Biochemist: The target is a toxin from Actinomycetota, possibly just one domain of it, and the binder is an antibody Fv.

Target sequence: MEIHSSAGRQGVSTAEMLHAFDHSVLGDDLGEVPDRWLVIGPDWAANLLEIIVLITSTGEQMIIHAMRLRATHRILLDS

Starting design: VH: DVQLQESGPGLVKPSQSLSLTCTVTGYSNTYGHAWNWIRQFPGNELEWMGYIEYGGDTYYNPSLKSRISITRDTSKNQFFLQLNPVTTEDTATYYCARSLAFIQLFLYWGQGTLVTVSA VL: DIKMTQSPSLMSASPGEKVTMTCSASSSVDGVYWYQQKPRSSPKPWIYLTDLFESGVPARFSGSGSGTSYSLTISSMEAEDAATYYCQQDEQYPLTFGAGTKLEIK

Predicted structure:
């Protein structure tokens, strides 16, 4: 798993990103080109993070965004 | 494929309200995306006006806060701009655009509609 | 507000020349976005998060930078690259764009 240098701009550590990715509770294809996925998973304190994963043309995965799950996006978990 | 199309009057008088519609085809409103209004002035300067996201929350450029309203009709895949009141300084090409709300990249843009504010 | 300053405002290049344009932010940002706009067309997303490319962007384009200083480079100018290029930040609301660099073919 690669992590883009800008993924930490919201103050989420690399360790928190990897933990949330590995323990994700939701993964959803955003239907974009290049291929981008929304991943929701917990940090060590069970706070939910939202993570964007880019899938490169060679199939490599890269985290490009991570932050605390925003209240407006919590509805994704309620369905 | 996502397509966005602006519609509305091309001429508005000063002190009146500007109302535009963005119609989205090929995709419905979804989580993770934001629906923006961006304008381009006659000198080619771009200004982000604001957006509405999936849950209905809005965010506006402070320079427009008292004059701007962005709303949506999810049953018709439309979102709307209202700017009231307008002056001649609001003459611009108006774009609607879809971004990833997570990283604010404007992925899809409409073709733009010129709005002239003139007496 | 974070002001994005692009330089130069206008430049020309012959086919095959290396082109570099800059984008400076008034305070530190963790990446910028680049858009290409041709006459009578809407802007197109081109480079995001400093150095990631949208689909269809030719390999001759590259992006770099950090903090307050960013650049877009074309390794070998082609006629189709003539356009206006805008940079954008999303570090702080309001979202802001630079004034653009107009690139012309000689």
């Amino acid at each position: 798993m690669e992590i883009h240098s800008s993924a930490g701009r919201q103050g989420v550590s690399t360790a928190e990103m990897l933990h949330a990715f590995d323990h994700s509770v939701l993964g959803d294809d955003l239907g974009e080109v290049p291929d981008r996925w929304l991943v929701i998973g917990p940090d060590w304190a069970a706070n939910l993070l939202e993570i964007i994963v880019l899938i490169t043309s060679t199939g490599e995965q890269m985290i490009i965004h991570a932050m605390r799950l925003r209240a407006t996006h919590r509805i994704l978990l309620d369905s | 494929d996502v397509q966005l199309q602006e519609s509305g009057p091309g001429l508005v008088k000063p002190s009146q309200s500007l109302s535009l519609t963005c119609t989205v085809t090929g995709y419905s409103n979804t989580y993770g995306h934001a629906w923006n209004w961006i304008r381009q002035f006659p000198g080619n300067e771009l200004e982000w006006m604001g957006y509405i996201e999936y849950g209905g929350d809005t965010y506006y450029n402070p320079s427009l806060k008292s004059r701007i309203s962005i709303t949506r009709d999810t049953s018709k895949n439309q979102f709307f701009l209202q700017l009231n009141p307008v002056t001649t300084e609001d003459t611009a090409t108006y774009y609607c655009a879809r971004s990833l709300a997570f990283i604010q990249l404007f992925l899809y843009w409409g073709q733009g509609t010129l709005v002239t504010v003139s007496a | 507000d974070i002001k994005m300053t692009q330089s130069p405002s206008l430049m020309s290049a012959s086919p095959g020349e290396k082109v570099t344009m800059t984008c400076s932010a008034s305070s530190s940002v963790d990446g910028v976005y680049w858009y290409q706009q041709k006459p009578r067309s809407s802007p197109k997303p081109w480079i995001y998060l400093t150095d990631l490319f949208e689909s269809g962007v030719p390999a001759r384009f590259s992006g770099s930078g950090s903090g307050t200083s960013y650049s877009l480079t074309i390794s070998s100018m082609e006629a189709e690259d003539a356009a206006t290029y805008y940079c954008q930040q999303d570090e702080q609301y309001p979202l802001t764009f630079g004034a653009g660099t107009k690139l012309e073919i000689k």

How does the antibody sit on the toxin?

Structural biologist: Every structure here is predicted, and every verdict on binding comes from computed interface scores, not measurement. Numbering is sequential along each chain. Antibody residues carry VH or VL, and all others are the target's.

VH Phe102, in CDR-H3, lies against the strand residues Leu38, Glu50, Ile52 and His65, while CDR-H2 meets the helical stretch around Thr72 and Ile75. VH Tyr31 hydrogen bonds to Asp28. Across the interface, VL Asp51 hydrogen bonds to His4, and VL Glu54 and VL Asp90 form salt bridges with Arg36 and Arg9, respectively. This design is our first reference.

Biochemist: What happens with VH Tyr54 to Val in CDR-H2, together with VL Leu52 to Ile in CDR-L2?

Structural biologist: That is a large predicted loss. In the reference, the tyrosine rests on Ile75 and the leucine on His4, but the variant cannot be placed reliably on the target. Both new side chains branch close to the backbone, and valine has far less reach than tyrosine. Either mutation could be responsible, and neither is kept.

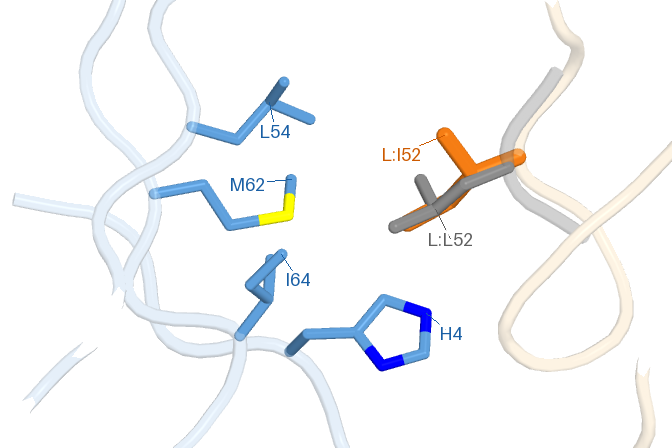
VL Leu52 to Ile, laid onto the earlier design's pose near His4, Leu54, Met62 and Ile64, with the old side chain gray, the new one orange and target residues blue. These views use one predicted model apiece and draw its polar contacts as dashes; some don't hold up in repeat predictions, and the text doesn't count them.

Biochemist: What about VL Gly31 to Val, in CDR-L1?

Structural biologist: The modelled interface improves. Glycine has no consistent contact, whereas valine brushes Ser6 and Arg9. Such light contact explains only so much, but valine may fill a little space at the rim or stiffen the loop. This variant becomes the reference.

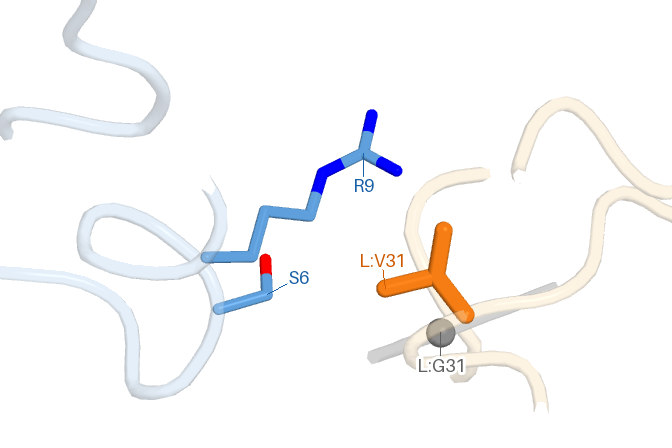
VL Gly31 to Val, with the target's Ser6 and Arg9.

Biochemist: And VH Gly55 to Ala, in CDR-H2?

Structural biologist: It scores level with the reference. The added methyl turns a glancing contact with Thr72 into proper packing, while VH Phe102 loses touch with His73. The two effects may cancel, and the reference stays.

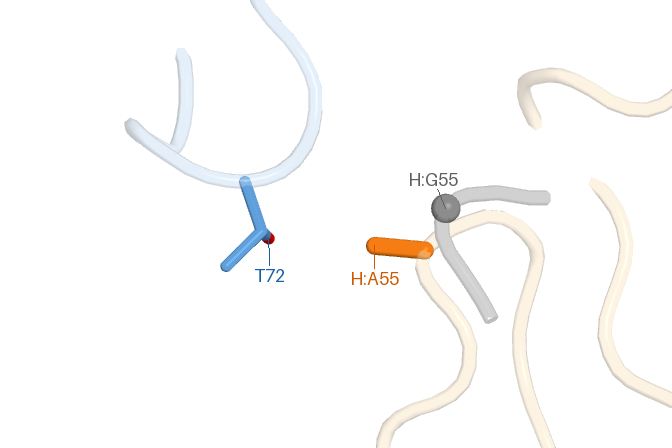
VH Gly55 to Ala, beside the target's Thr72.

Biochemist: How do VH Phe102 to Ser and VH Leu107 to Glu fare together in CDR-H3?

Structural biologist: They give a predicted gain. The phenylalanine packs against Leu38, Glu50, Ile52, His65, Arg70 and His73, with a backbone hydrogen bond to His65, and serine only grazes that area. Meanwhile, VH position 107 trades a leucine lying against the acidic Glu32 for a glutamate that forms a salt bridge with Arg36.

The charge pairing may outweigh the lost packing, or the ring may have sat poorly among so many polar groups. We cannot separate the two, and both enter the reference.

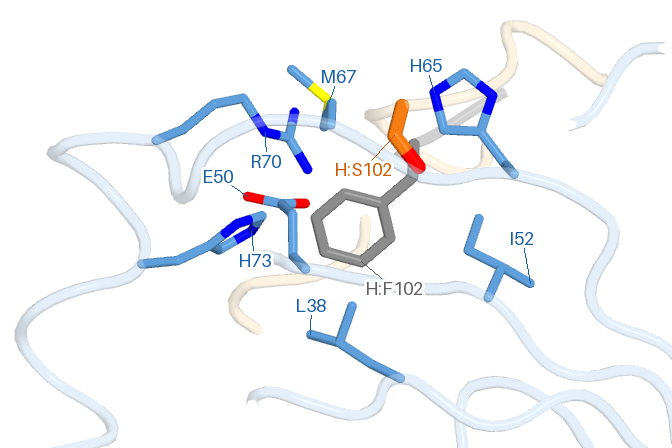
VH Phe102 to Ser, among the target's Leu38, Glu50, Ile52, His65, Met67, Arg70 and His73.

Biochemist: Take VH Thr30 to Lys in CDR-H1, with VL Glu54 to Ser in CDR-L2.

Structural biologist: This variant scores below the reference. Where threonine only skims Asp28, lysine hydrogen bonds to the backbone of Asp29 and packs against Leu30. However, serine gives up the glutamate's salt bridge with Arg36 and its contact with Pro34, and VL Leu52 comes away from Ile64. The missing charge pair is the likelier cause, though it is not isolated. Both mutations are dropped.

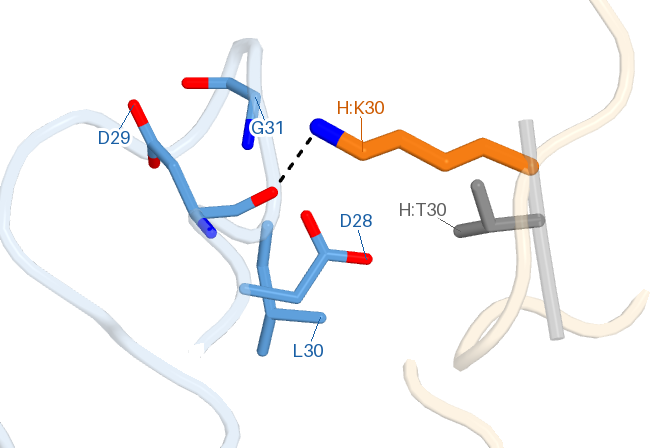
VH Thr30 to Lys, near the target's Asp28, Asp29, Leu30 and Gly31.

Biochemist: What comes of VH Gly32 to Ser in CDR-H1, plus VH Gln104 to Leu in CDR-H3?

Structural biologist: There is no real predicted change. Glycine sits loosely by Leu30 and His73, and serine makes a hydrogen bond to His73. Neither residue at VH position 104 engages the target consistently. An exposed hydrogen bond may add little because water can already satisfy both partners. The pair is not kept.

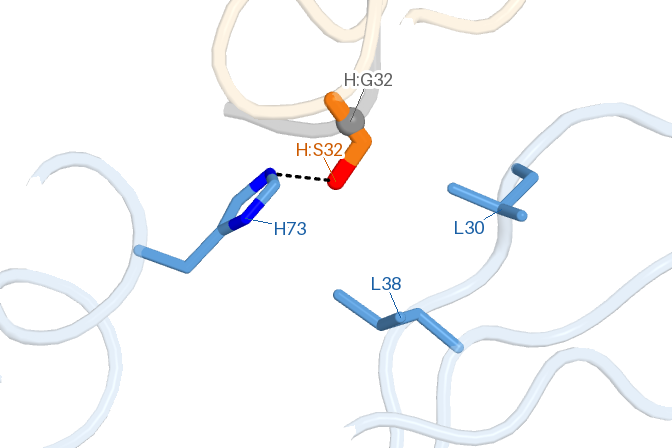
VH Gly32 to Ser, with the target's Leu30, Leu38 and His73.

Biochemist: And VH Ala101 to Leu, in CDR-H3?

Structural biologist: The modelled interface holds steady. The backbone hydrogen bond to Arg70 survives, and leucine adds packing against that arginine. Next door, VH Ser102 gains a hydrogen bond to Glu50 and contact with Ile52. The contacts don't explain why this brings no benefit. Alanine stays.

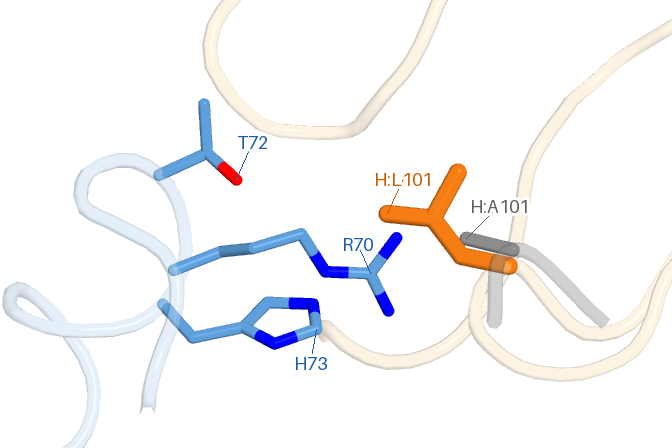
VH Ala101 to Leu, near the target's Arg70, Thr72 and His73.

Biochemist: Suppose VH Gly32 to Ser and VH Ala101 to Leu are combined.

Structural biologist: Again the variant scores about level with the reference. This time the serine only brushes Leu30 and Leu38. The leucine packs against Arg70 without alanine's backbone hydrogen bond, while VH Ser102 bonds to Arg70 and leans on His65. Hydrogen bonds that shift so readily between variants are probably marginal. Neither mutation is carried forward.

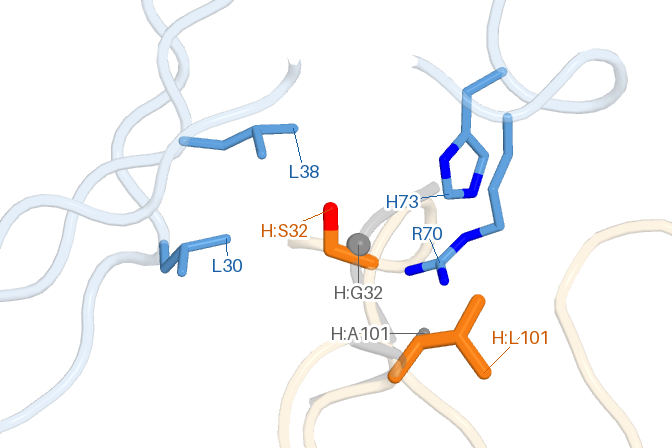
VH Gly32 to Ser and VH Ala101 to Leu, with the target's Leu30, Leu38, Arg70 and His73.

Biochemist: What about VH Gly32 to Phe with VH Gly55 to Thr?

Structural biologist: Here the modelled interface improves. From CDR-H1, phenylalanine reaches Leu30, Leu38, Glu50, Ile52 and Leu76, a mostly hydrophobic patch that glycine leaves largely uncovered. Part of it is the surface VH Phe102 once occupied.

In CDR-H2, threonine packs against His73, where glycine has no lasting contact. VH Glu53 and VH Tyr54 both gain hydrogen bonds to that histidine, and the tyrosine packs against it too, although VH Leu100 leaves Arg36. Burying the patch and surrounding the histidine could each contribute. Both mutations join the reference.

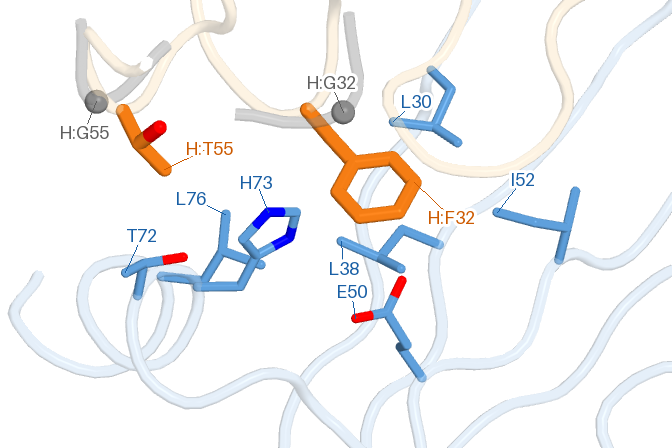
VH Gly32 to Phe and VH Gly55 to Thr, with the target's Leu30, Leu38, Glu50, Ile52, Thr72, His73 and Leu76.

Biochemist: How about VH Ile103 to Leu in CDR-H3, along with VL Leu52 to Met?

Structural biologist: Those bring a predicted loss. The new leucine keeps His65 and adds Ile64, while the methionine keeps His4 but exchanges Ile64 for Met62. Nearby, VL Glu54 loses Pro34 and VL Ser55 loses Val33. Even conservative swaps can alter fit, and these seem to loosen CDR-L2, though we cannot say which is responsible. The reference stands.

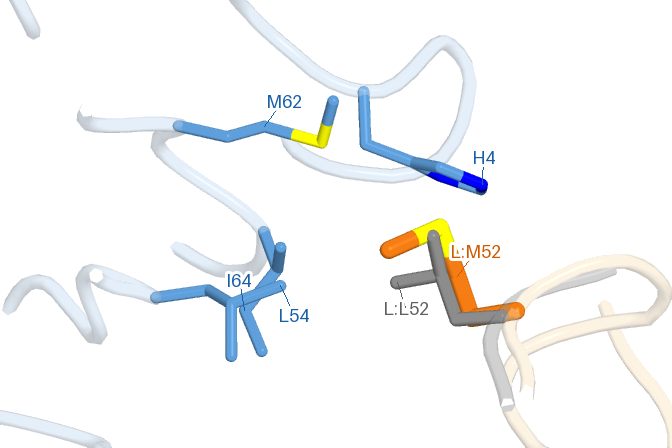
VL Leu52 to Met, near the target's His4, Leu54, Met62 and Ile64.

Biochemist: What does VH Tyr54 to Glu do alone?

Structural biologist: The modelled interface deteriorates. Tyrosine hydrogen bonds to His73 and covers His73, Ile75 and Leu76, whereas glutamate holds on to nothing. VH Phe32 also shifts, gaining Ile40 but leaving Leu30, Glu50 and Ile52. This helical face appears to need a broad, mostly nonpolar partner, which would also fit the earlier valine result. Tyrosine stays.

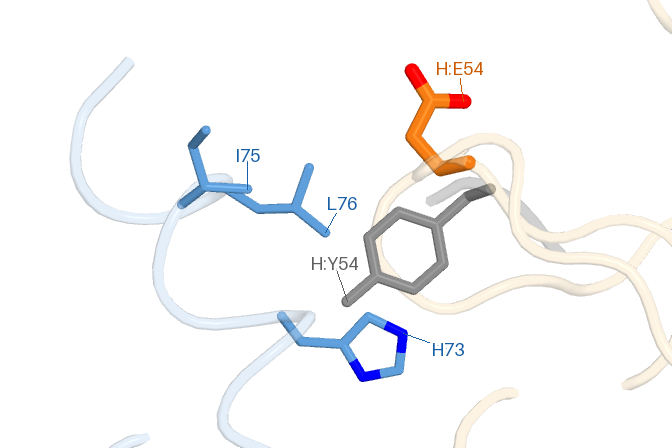
VH Tyr54 to Glu, beside the target's His73, Ile75 and Leu76.

Biochemist: And VH Tyr27 to Leu in CDR-H1, paired with VH Thr55 to Ile?

Structural biologist: That pair scores below the reference. The tyrosine's faint contact with Glu32 disappears, while isoleucine keeps His73 and adds Thr72. CDR-H3 gains some contact with His65 and Ile52, but VH Tyr31 stops packing against Asp28, and VH Phe32 trades Leu30 and Glu50 for Ile40. Either the tyrosine helps shape CDR-H1 or the bulkier isoleucine may nudge the domain. Both mutations are discarded.

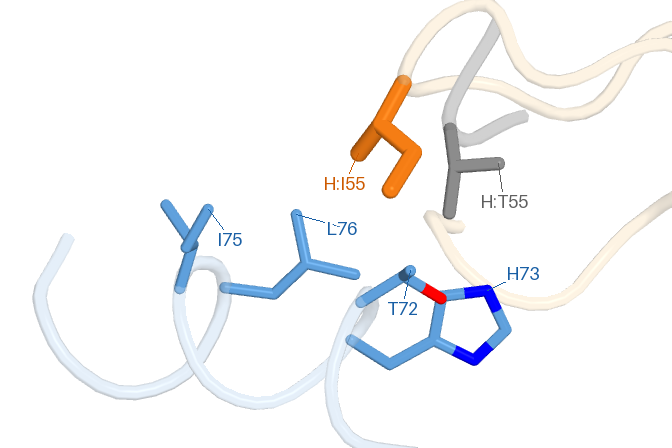
VH Thr55 to Ile, with the target's Thr72, His73, Ile75 and Leu76.

Biochemist: What happens with VH Phe32 to Ser and VH Ala101 to Arg?

Structural biologist: The result is a predicted loss. Serine merely skims Asp28, Leu30 and Leu38, leaving the hydrophobic patch exposed. In place of alanine's backbone bond to Arg70, arginine forms a salt bridge with Glu50 and both bonds to and packs against His73. VH Leu100 regains Arg36, but VH Tyr54 and VH Thr55 lose interactions with His73, and the tyrosine also leaves Leu76.

The new salt bridge apparently cannot pay for the missing ring and the disturbed CDR-H2, and the arginine may itself compete for the histidine. The reference is unchanged.

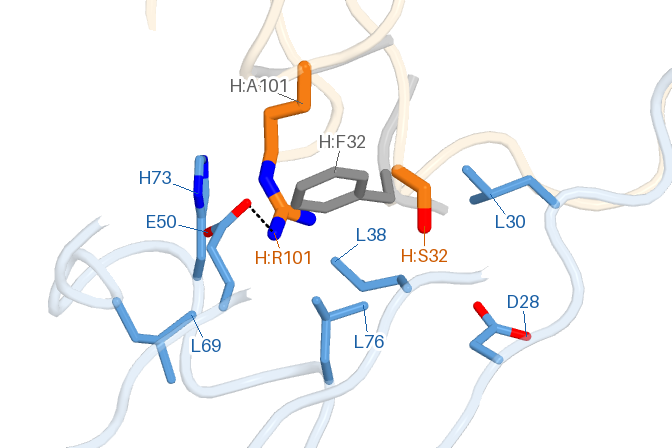
VH Phe32 to Ser and VH Ala101 to Arg, with the target's Asp28, Leu30, Leu38, Glu50, Leu69, His73 and Leu76.

Biochemist: What about VL Asp51 to Leu, in CDR-L2?

Structural biologist: It scores far below the reference. Aspartate hydrogen bonds to His4, while leucine, similar in shape but nonpolar, hardly reaches it. A new backbone bond from VL Leu49 to His4 does not compensate. This mutation stands alone, so the carboxylate looks important, perhaps for the loop's shape as well as for the histidine. Aspartate stays.

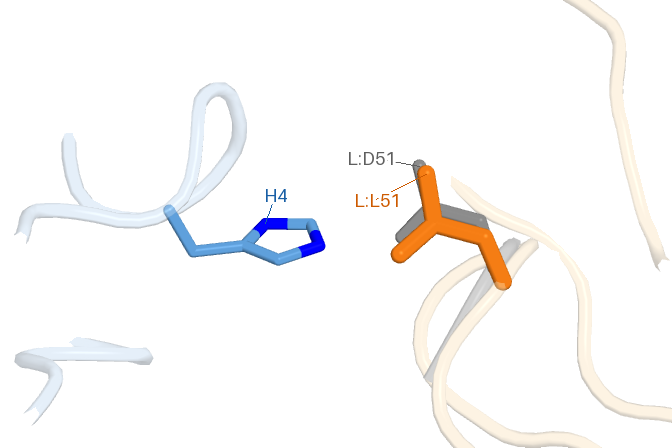
VL Asp51 to Leu, beside the target's His4.

Biochemist: And VL Tyr33 to Gln in CDR-L1, with VL Asp51 to Pro?

Structural biologist: The modelled interface deteriorates sharply. In the reference, the tyrosine hydrogen bonds to Arg9 and the aspartate to His4, but the variant has no trustworthy placement from which to read contacts. Losing the aspartate may be enough, given the leucine result, and proline could also distort the loop. The glutamine's share is unknown, and neither is kept.

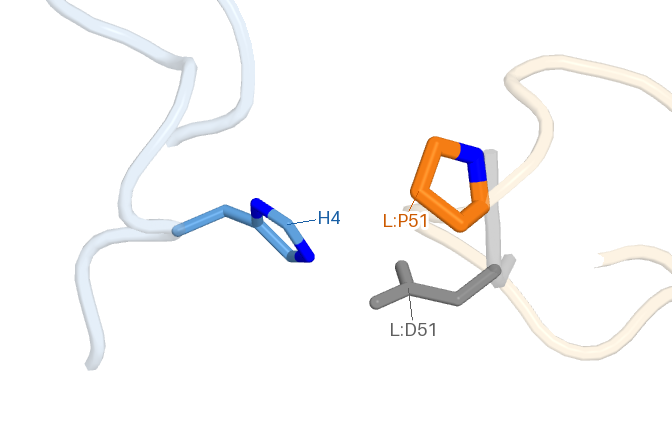
VL Asp51 to Pro, near the target's His4.

Biochemist: How does VH Tyr108 to Thr fare, in CDR-H3?

Structural biologist: It scores much the same as the reference. Tyrosine hydrogen bonds to Glu32, and threonine makes no lasting contact. That bond to a loop residue seems dispensable, perhaps because it is exposed to water. With nothing gained, tyrosine remains.

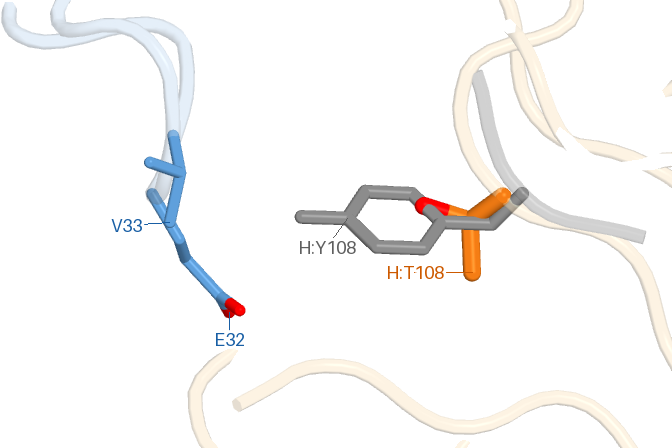
VH Tyr108 to Thr, near the target's Glu32 and Val33.

Biochemist: Which design comes out best overall?

Structural biologist: The one carrying VL Gly31 to Val, VH Phe102 to Ser, VH Leu107 to Glu, VH Gly32 to Phe and VH Gly55 to Thr. It shows a large predicted gain over the start, and its interface is modelled with confidence.

Final design: VH: DVQLQESGPGLVKPSQSLSLTCTVTGYSNTYFHAWNWIRQFPGNELEWMGYIEYTGDTYYNPSLKSRISITRDTSKNQFFLQLNPVTTEDTATYYCARSLASIQLFEYWGQGTLVTVSA VL: DIKMTQSPSLMSASPGEKVTMTCSASSSVDVVYWYQQKPRSSPKPWIYLTDLFESGVPARFSGSGSGTSYSLTISSMEAEDAATYYCQQDEQYPLTFGAGTKLEIK

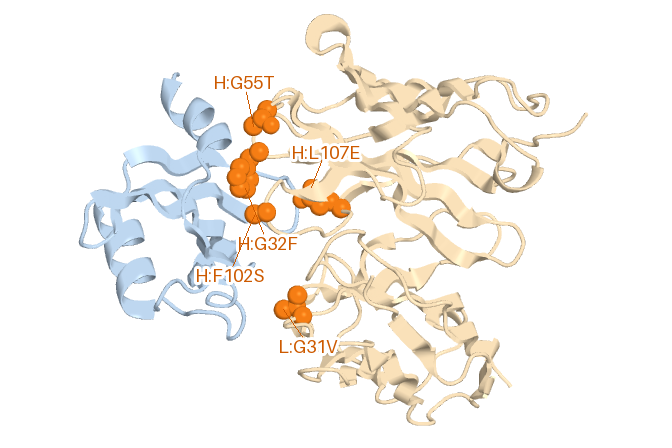
The whole final complex, with the target pale blue, the binder pale orange and the side chains that differ from the start as orange spheres.

Biochemist: So what does this target want from a binder?

Structural biologist: The predictions favor a hydrophobic core with well-placed polar partners around it. Single mutations give the clearest evidence, supporting aspartate at VL 51 for His4, tyrosine at VH 54 for His73, Ile75 and Leu76, and valine over glycine at VL 31 beside Arg9.

Paired mutations, with less certainty, favor phenylalanine at VH 32 over Leu30, Leu38 and Ile52, threonine at VH 55 against His73, and glutamates at VH 107 and VL 54 for Arg36. A small serine suffices at VH 102, while VH 101 tolerates leucine and VH 108 threonine without benefit.

The predictions argue against removing the carboxylate at VL 51, replacing the rings at VH 32 and VH 54 with smaller or charged groups, or disturbing CDR-L2 around VL Leu52. They also warn against adding a hydrogen bond or salt bridge at the expense of established packing.